Substitutions in a nanobody directed at tubulin-specific chaperone A

The target was tubulin-specific chaperone A, a helical protein that assists the folding of β-tubulin. The site lay mostly on helices in its C-terminal half and mixed charged side chains with hydrophobic ones. All structures were computed, and every statement about binding rests on a prediction rather than a measurement.

Target sequence: MSDPRIRILKIKTGVVKRLAKEKVTYEKEAAQQRERIQKLKEQDKDGYDIKKQEEVLQESLMMVPDCQRRLAKAFEELKKILDTEQDLKEIEDYIEAEKILQEAEAQLPKEGEIMEMC

Starting nanobody sequence: QWQLVESGGGLVQAGGSLRLSCTASGFTVRLNKMMWYRQTAGNEREWVAFISFGGKTKYADSVKGRFTISRDNAKNTVYLQMNSLKPEDTAVYYCATVDYGDTPARSWGQGTPVTVSS

In silico complex, binder last:
């Protein structure tokens, strides 16, 4: 009924879900900014203005790796809780956490990127 | 502490089959992405296959259609079924997983050698 492990499951599940969604959003924003820069180049705009916009793009592109690092951390924290609290595995909140982890896994570093982590 | 022990390697003729096993301790195979790598003398380890938390599988192009990764959660074990073996499949095969926590680290087994003779 009032098991504190269930509250923690809900909170940590929400964090993973939010970060996975935010990563997708940042990727879309970076792609859109890249398109804006390309259009400015095609319009033969002032080279100084293009350089300033490229600096903004670079700063925006850093949002994706930062979000991925936070997602990976949150992902492992939730997974550790699921591994420790397996007596809860039939509880709805535990099952939801498993589902959210499965969905978020696609946003973690891929097999080639794992080599770079070592 | 996380440990991985590979077994099932050996000598086999081209066209033959082998099944490799990887038994985990210190963590739950069900809750982790599990991978197989292989390494020939003087070369870097090459990714072969993975099975995701949700059971999704992927394979390197060189082994697609011939190798199958699977797991038995009750035995905490991952398998690599290798069919239609070729001499170029000769390598030491390693089981691996990744901990994405505060100190990201890849965990490896000791490896199991596979030799495919012509």
């Amino acid at each position: 009924m009032s098991d504190p492990r269930i509250r923690i499951l809900k909170i940590k599940t929400g964090v993973v879900k939010r970060l996975a969604k935010e990563k997708v959003t940042y990727e879309k924003e970076a792609a859109q900014q890249r398109e804006r820069i390309q259009k400015l180049k095609e319009q033969d705009k002032d080279g100084y203005d293009i350089k300033k916009q490229e600096e903004v793009l670079q700063e925006s592109l850093m949002m994706v790796p930062d979000c991925q690092r936070r997602l990976a951390k949150a992902f492992e924290e939730l997974k550790k809780i699921l591994d420790t609290e397996q007596d809860l595995k039939e509880i709805e909140d535990y099952i939801e956490a498993e589902k959210i982890l499965q969905e978020a896994e696609a946003q973690l570093p891929k097999e080639g990127e794992i080599m770079e982590m070592c | 502490q996380w440990q991985l022990v590979e077994s099932g390697g050996g000598l086999v003729q081209a066209g033959g089959s082998l099944r490799l096993s990887c038994t985990a301790s210190g963590f739950t195979v069900r809750l982790n992405k599990m991978m197989w790598y292989r390494q020939t003398a003087g070369n870097e380890r090459e990714w072969v296959a993975f099975i995701s938390f949700g059971g999704k599988t992927k394979y390197a192009d060189s082994v697609k259609g011939r190798f199958t990764i699977s797991r038995d959660n009750a035995k905490n074990t991952v398998y690599l079924q290798m069919n239609s073996l070729k001499p170029e499949d000769t390598a030491v095969y390693y089981c691996a997983t990744v901990d994405y926590g505060d100190t990201p680290a890849r965990s490896w087994g000791q490896g199991t050698p596979v030799t495919v003779s012509s």

Target residues are marked as such below; all others belong to the 118-residue binder. Numbering runs sequentially along each chain. In the starting model, L31 of CDR1 lay against target L82 and D83, and F53 of CDR2 against target E98, L101 and Q102. In CDR3, Y100 met target E76, L108 and P109, while V98 and R106 met target I114. Each step was compared with the parent sequence, meaning the best design up to that point.

In step 1, A105R made predicted binding stronger. Alanine at this CDR3 position had no lasting contact, whereas the longer arginine reached target M117. Neighbouring R106 also gained a salt bridge to target E111, so either contact may have helped. The substitution was carried forward.

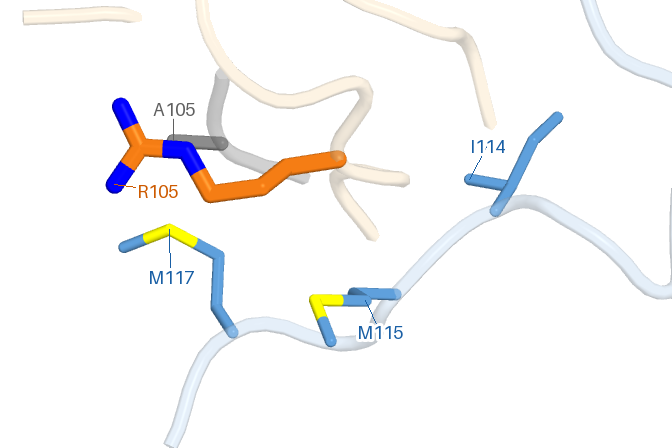
A105R near target I114, M115 and M117, with the old side chain in gray, the new one in orange and target residues in blue. In every panel, a dashed line is a polar contact in that particular model; only those that persist from model to model count as bonds in the text.

In step 2, K33H was a large loss for predicted binding. K33 in CDR1 only grazed target E105, yet the histidine variant could not be placed reliably on the target. So light a contact did not explain the size of the loss.

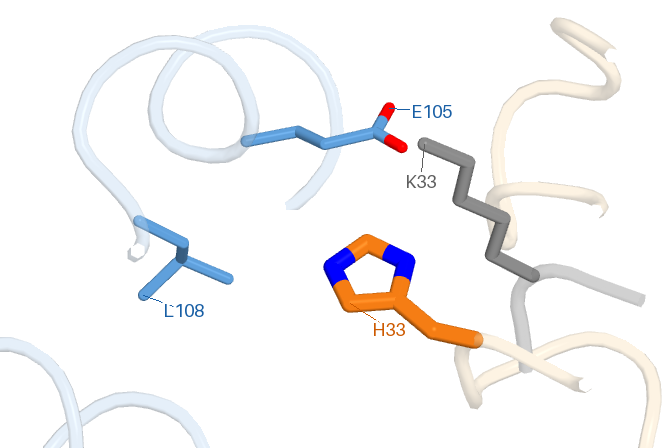
K33H with target E105 and L108.

Computed affinity after D99L, step 3, stood about level with that of the parent sequence, which was retained. Leucine removed a negative CDR3 charge from beside target E76 but hardly touched that residue, and T28 gained a hydrogen bond to target Q86. Relieving the repulsion was apparently not enough to matter.

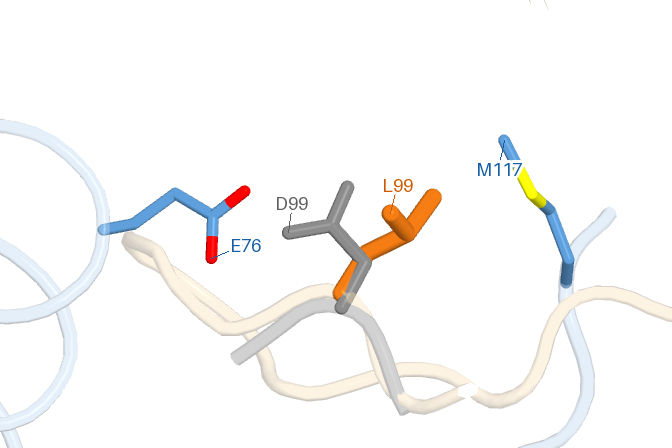
D99L with target E76 and M117.

When V98I was applied in step 4, modelled binding stayed roughly flat, and valine was kept. Both side chains rested against target I114, so the extra methyl group found no new partner. Elsewhere, Y37 and R106 lost polar links to target E111, and P104 left target P109.

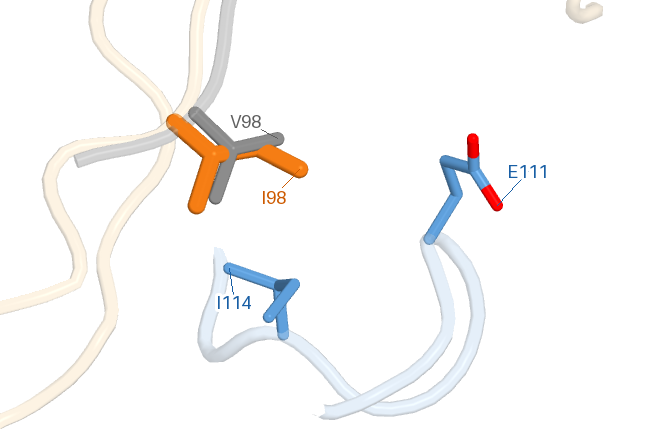
V98I with target E111 and I114.

The R106I variant of step 5 gained predicted affinity and became the parent sequence. Arginine had formed salt bridges to target E111 and E116, hydrogen-bonded to the target backbone and touched target I114. Isoleucine instead nestled against target I114 and M115, suggesting that hydrophobic contact was worth more here than ion pairs, which must compete with water. Among other shifts, F50 settled against target E111 and R30 lost its hydrogen bond to target Y94.

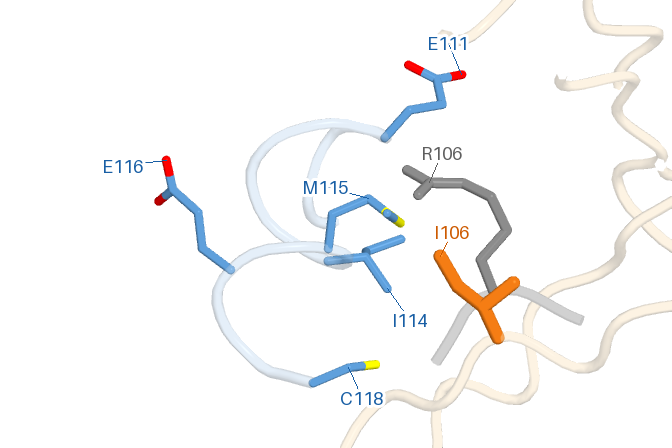
R106I with target E111, I114, M115, E116 and C118.

In step 6, F53L+D99R was expected to strengthen the complex, and both substitutions were kept. L53 retained contact with target L101 and the backbone hydrogen bond to target E105, while its other packing moved from target E98 and Q102 to target F75 and E105. R99 put a complementary charge near target E76, though with only marginal contact. This step alone could not divide the credit.

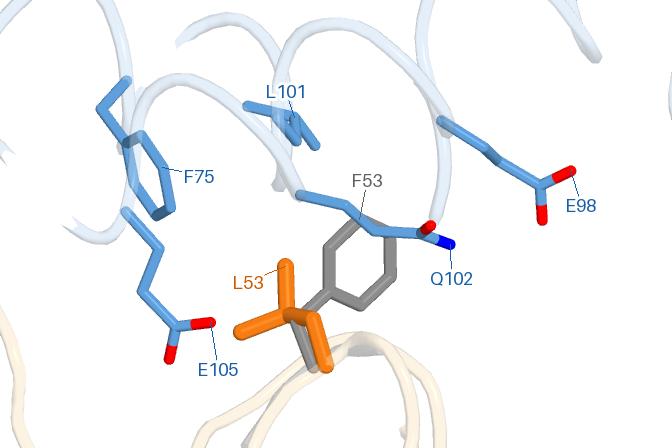
F53L with target F75, E98, L101, Q102 and E105.

In step 7, L53I made little difference to predicted binding and was not adopted. Isoleucine kept the contacts with target F75 and E105 and exchanged target L101 for target Q102. The position seemed to accept either branching pattern in an aliphatic side chain of this size.

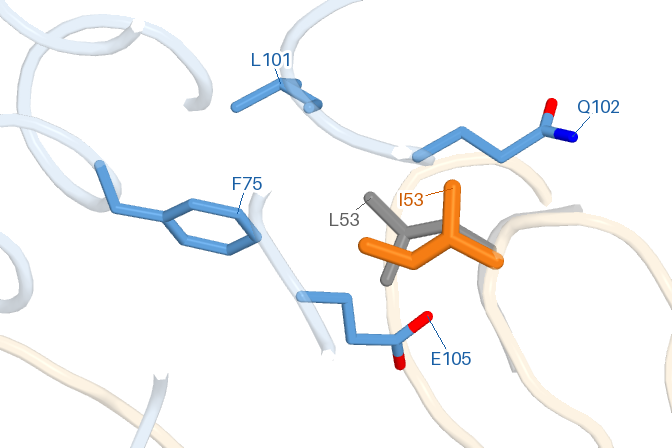
L53I with target F75, L101, Q102 and E105.

In step 8, G54A+T103G was a gain for predicted binding and entered the parent sequence. The added methyl group in CDR2 turned a glancing contact with target Q102 into a close one, while position 103 in CDR3 had no persistent contact before or after. L53 also reached target Q102, and W47 and K58 replaced M35 and K33 as partners of target E111. Closer CDR2 packing or a more flexible CDR3 could have been responsible; neither substitution was tried alone.

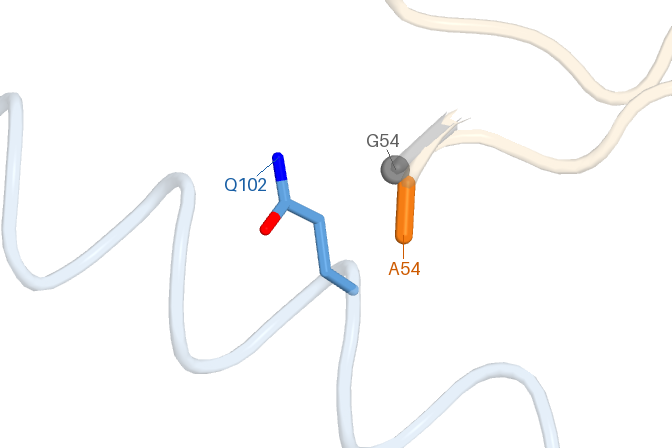
G54A with target Q102.

Modelled affinity after V98L+R99I, step 9, stood below that of the parent sequence. L98 kept target I114 and extended to target E111, from which W47 and K58 withdrew as K33 and M35 returned. I99 only brushed target E76, where arginine had lain closely. Crowding at 98 and the loss of positive charge at 99 were both plausible causes.

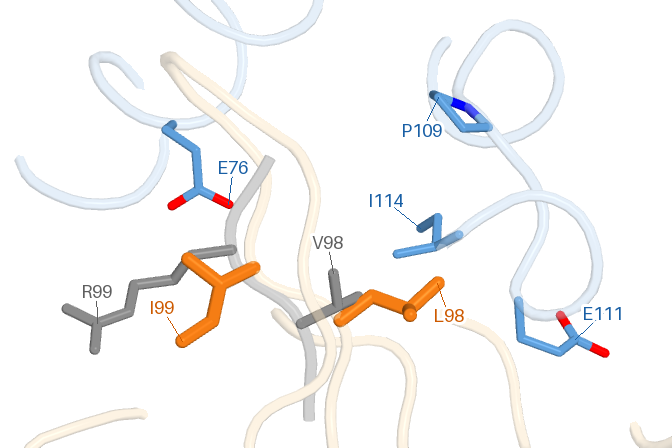
V98L+R99I with target E76, P109, E111 and I114.

When L31D+L53S was applied in step 10, predicted binding fell sharply, and no dependable pose emerged. L31 had covered target K79, L82 and D83, and L53 had covered target L101, Q102 and E105. Small polar residues probably weakened both patches, and aspartate would also have faced the like charge of target D83, but the two effects were not separated.

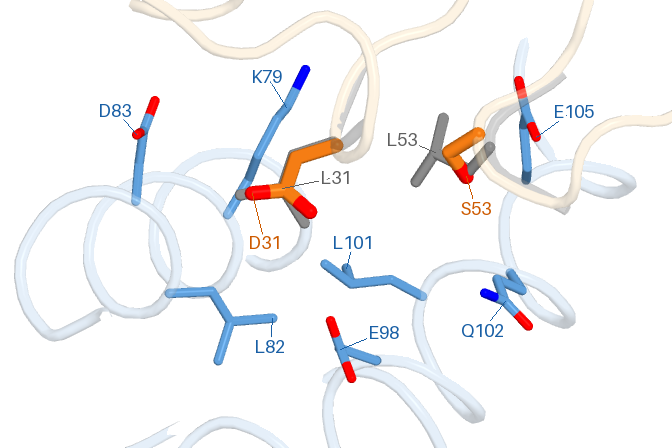
L31D+L53S laid onto the earlier design's pose, with target K79, L82, D83, L101, Q102 and E105.

The K33A variant of step 11 lost much of its predicted affinity and had no reliable placement. Lysine had made only faint contact with target E105, P109 and I114. Together with K33H, this suggested a need for a long, positive side chain near the acidic target E105 and E111, although the parent's direct contacts did not establish it.

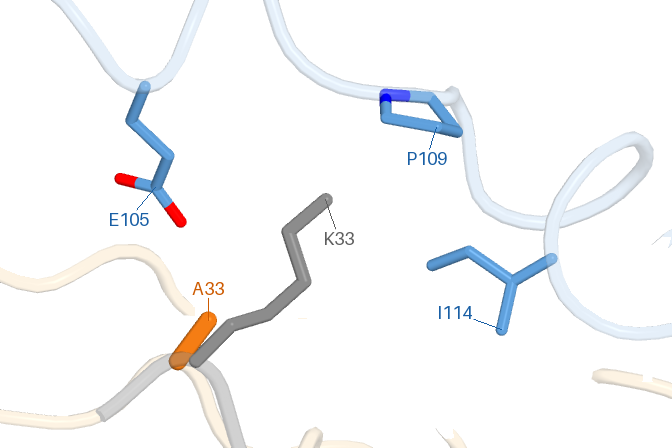
K33A laid onto the earlier design's pose, with target E105, P109 and I114.

In step 12, K33H+Y100L was expected to weaken the complex greatly, and its pose was uncertain. Y100 had lain among target A72, F75, L108, P109 and I114, with a backbone hydrogen bond to target E76. Leucine might fill that broad hydrophobic surface less well, but K33H alone had already been very damaging, so the cost of Y100L remained unknown.

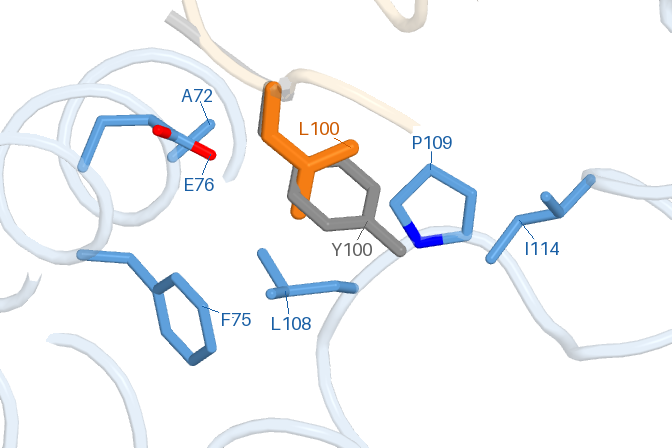
Y100L with target A72, F75, E76, L108, P109 and I114.

In step 13, R30K left predicted binding much the same, and arginine stayed. Lysine preserved the CDR1 salt bridge to target E98 and avoided the like charge of target K89, while L31 lost contact with target K79 and D83. Either basic residue appeared adequate.

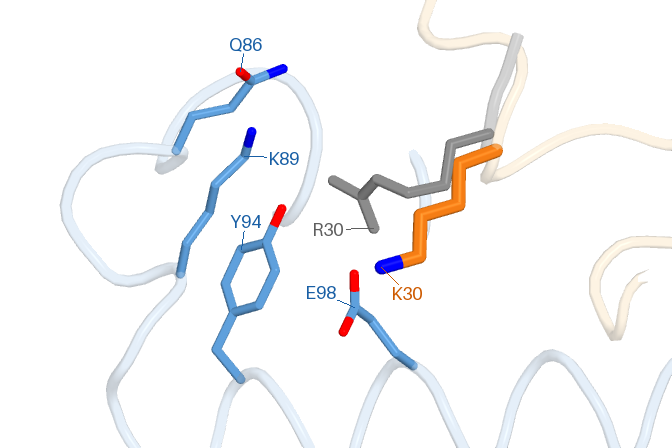
R30K with target Q86, K89, Y94 and E98.

In step 14, L53W was a loss for modelled binding. Tryptophan kept target L101 and Q102 and spread to target K79 and E98, but gave up both the packing and the backbone hydrogen bond with target E105. L31 and N32 no longer lay against target K79, as though the bulky ring had disturbed CDR1.

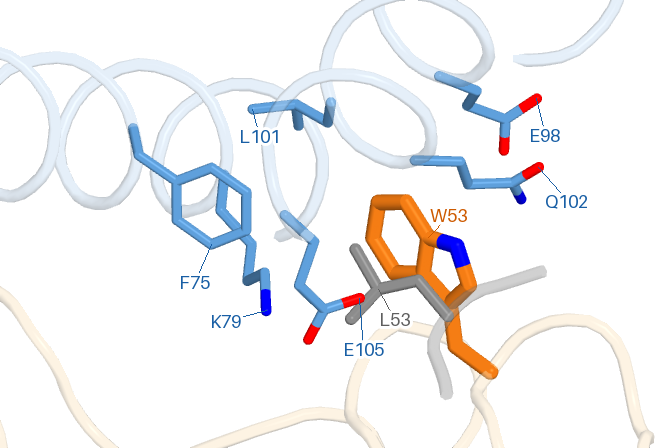
L53W with target F75, K79, E98, L101, Q102 and E105.

Predicted affinity after G101R, step 15, stood below that of the parent sequence. This CDR3 glycine had skimmed target R69, A72, K73 and E76, whereas arginine skimmed only the last. A large positive side chain may have fitted poorly so close to the helix and its basic residues. W47 and K58 also lost their hold on target E111.

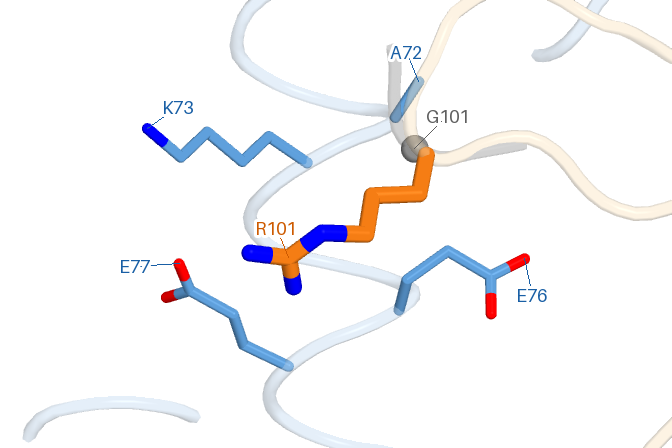
G101R with target A72, K73, E76 and E77.

When L53F restored the starting residue in step 16, computed binding went down. Like tryptophan, phenylalanine retained target L101 and Q102 but lost both interactions with target E105. This single substitution showed a preference for leucine in this background and suggested that F53L had contributed in step 6.

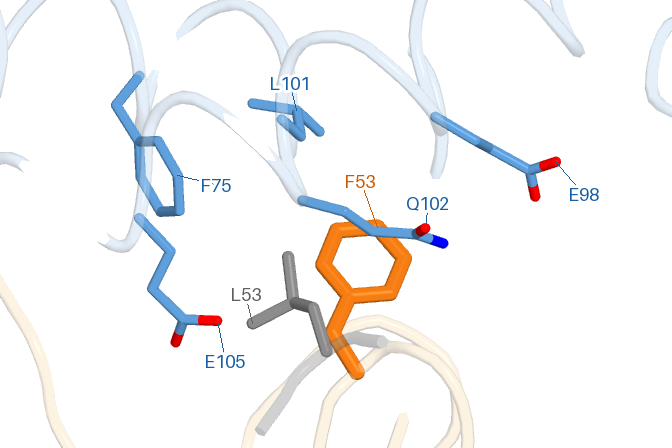
L53F with target F75, E98, L101, Q102 and E105.

The L31G+P104N variant of step 17 lost a great deal of predicted affinity. Glycine reduced the contacts with target K79, L82 and D83 to a trace of the first. In CDR3, asparagine kept proline's contact with target I114 but not that with target M117. Both substitutions removed hydrophobic surface and may have loosened their loops, so neither could be singled out.

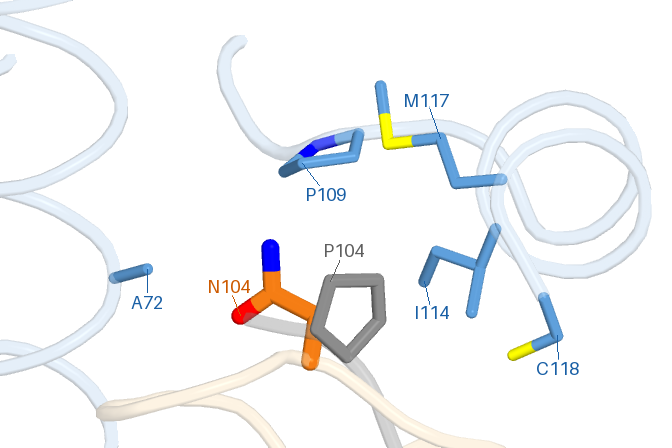
P104N with target A72, P109, I114, M117 and C118.

The best design was the variant from step 8, which carried F53L+G54A+D99R+T103G+A105R+R106I. It was predicted to bind far better than the start, and its interface was modelled with confidence.

Final nanobody sequence: QWQLVESGGGLVQAGGSLRLSCTASGFTVRLNKMMWYRQTAGNEREWVAFISLAGKTKYADSVKGRFTISRDNAKNTVYLQMNSLKPEDTAVYYCATVRYGDGPRISWGQGTPVTVSS

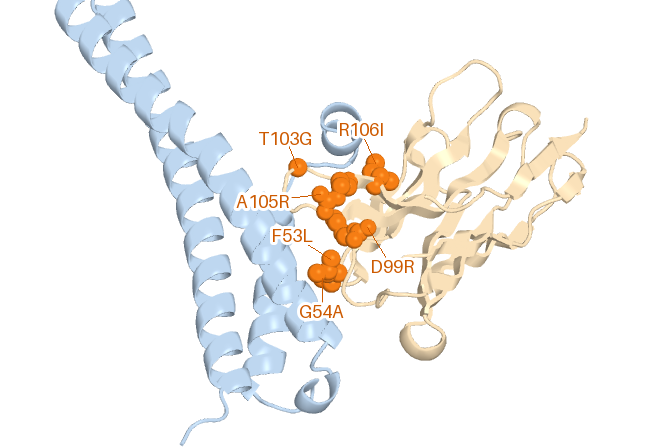
The whole final complex, with the target in pale blue, the binder in pale orange and side chains that differ from the start as orange spheres.

Overall, the predictions favored hydrophobic cover for target I114, M115 and M117, supplied by V98, P104 and I106 with framework Y37 and W108. Y100 spanned the adjoining patch, and L31 sat over target L82, although neither was varied alone. Position 53 was best served by a medium-sized aliphatic residue that preserved the backbone hydrogen bond to target E105, and arginine outperformed alanine at 105. Around these contacts, the favored design paired a basic residue at 30 with target E98, K58 with target E111, and D102 with target K73. The predictions argued for keeping lysine at 33 despite its sparse contacts, and against aromatic rings at 53, arginine in place of G101, and the combinations that made position 31 small or acidic.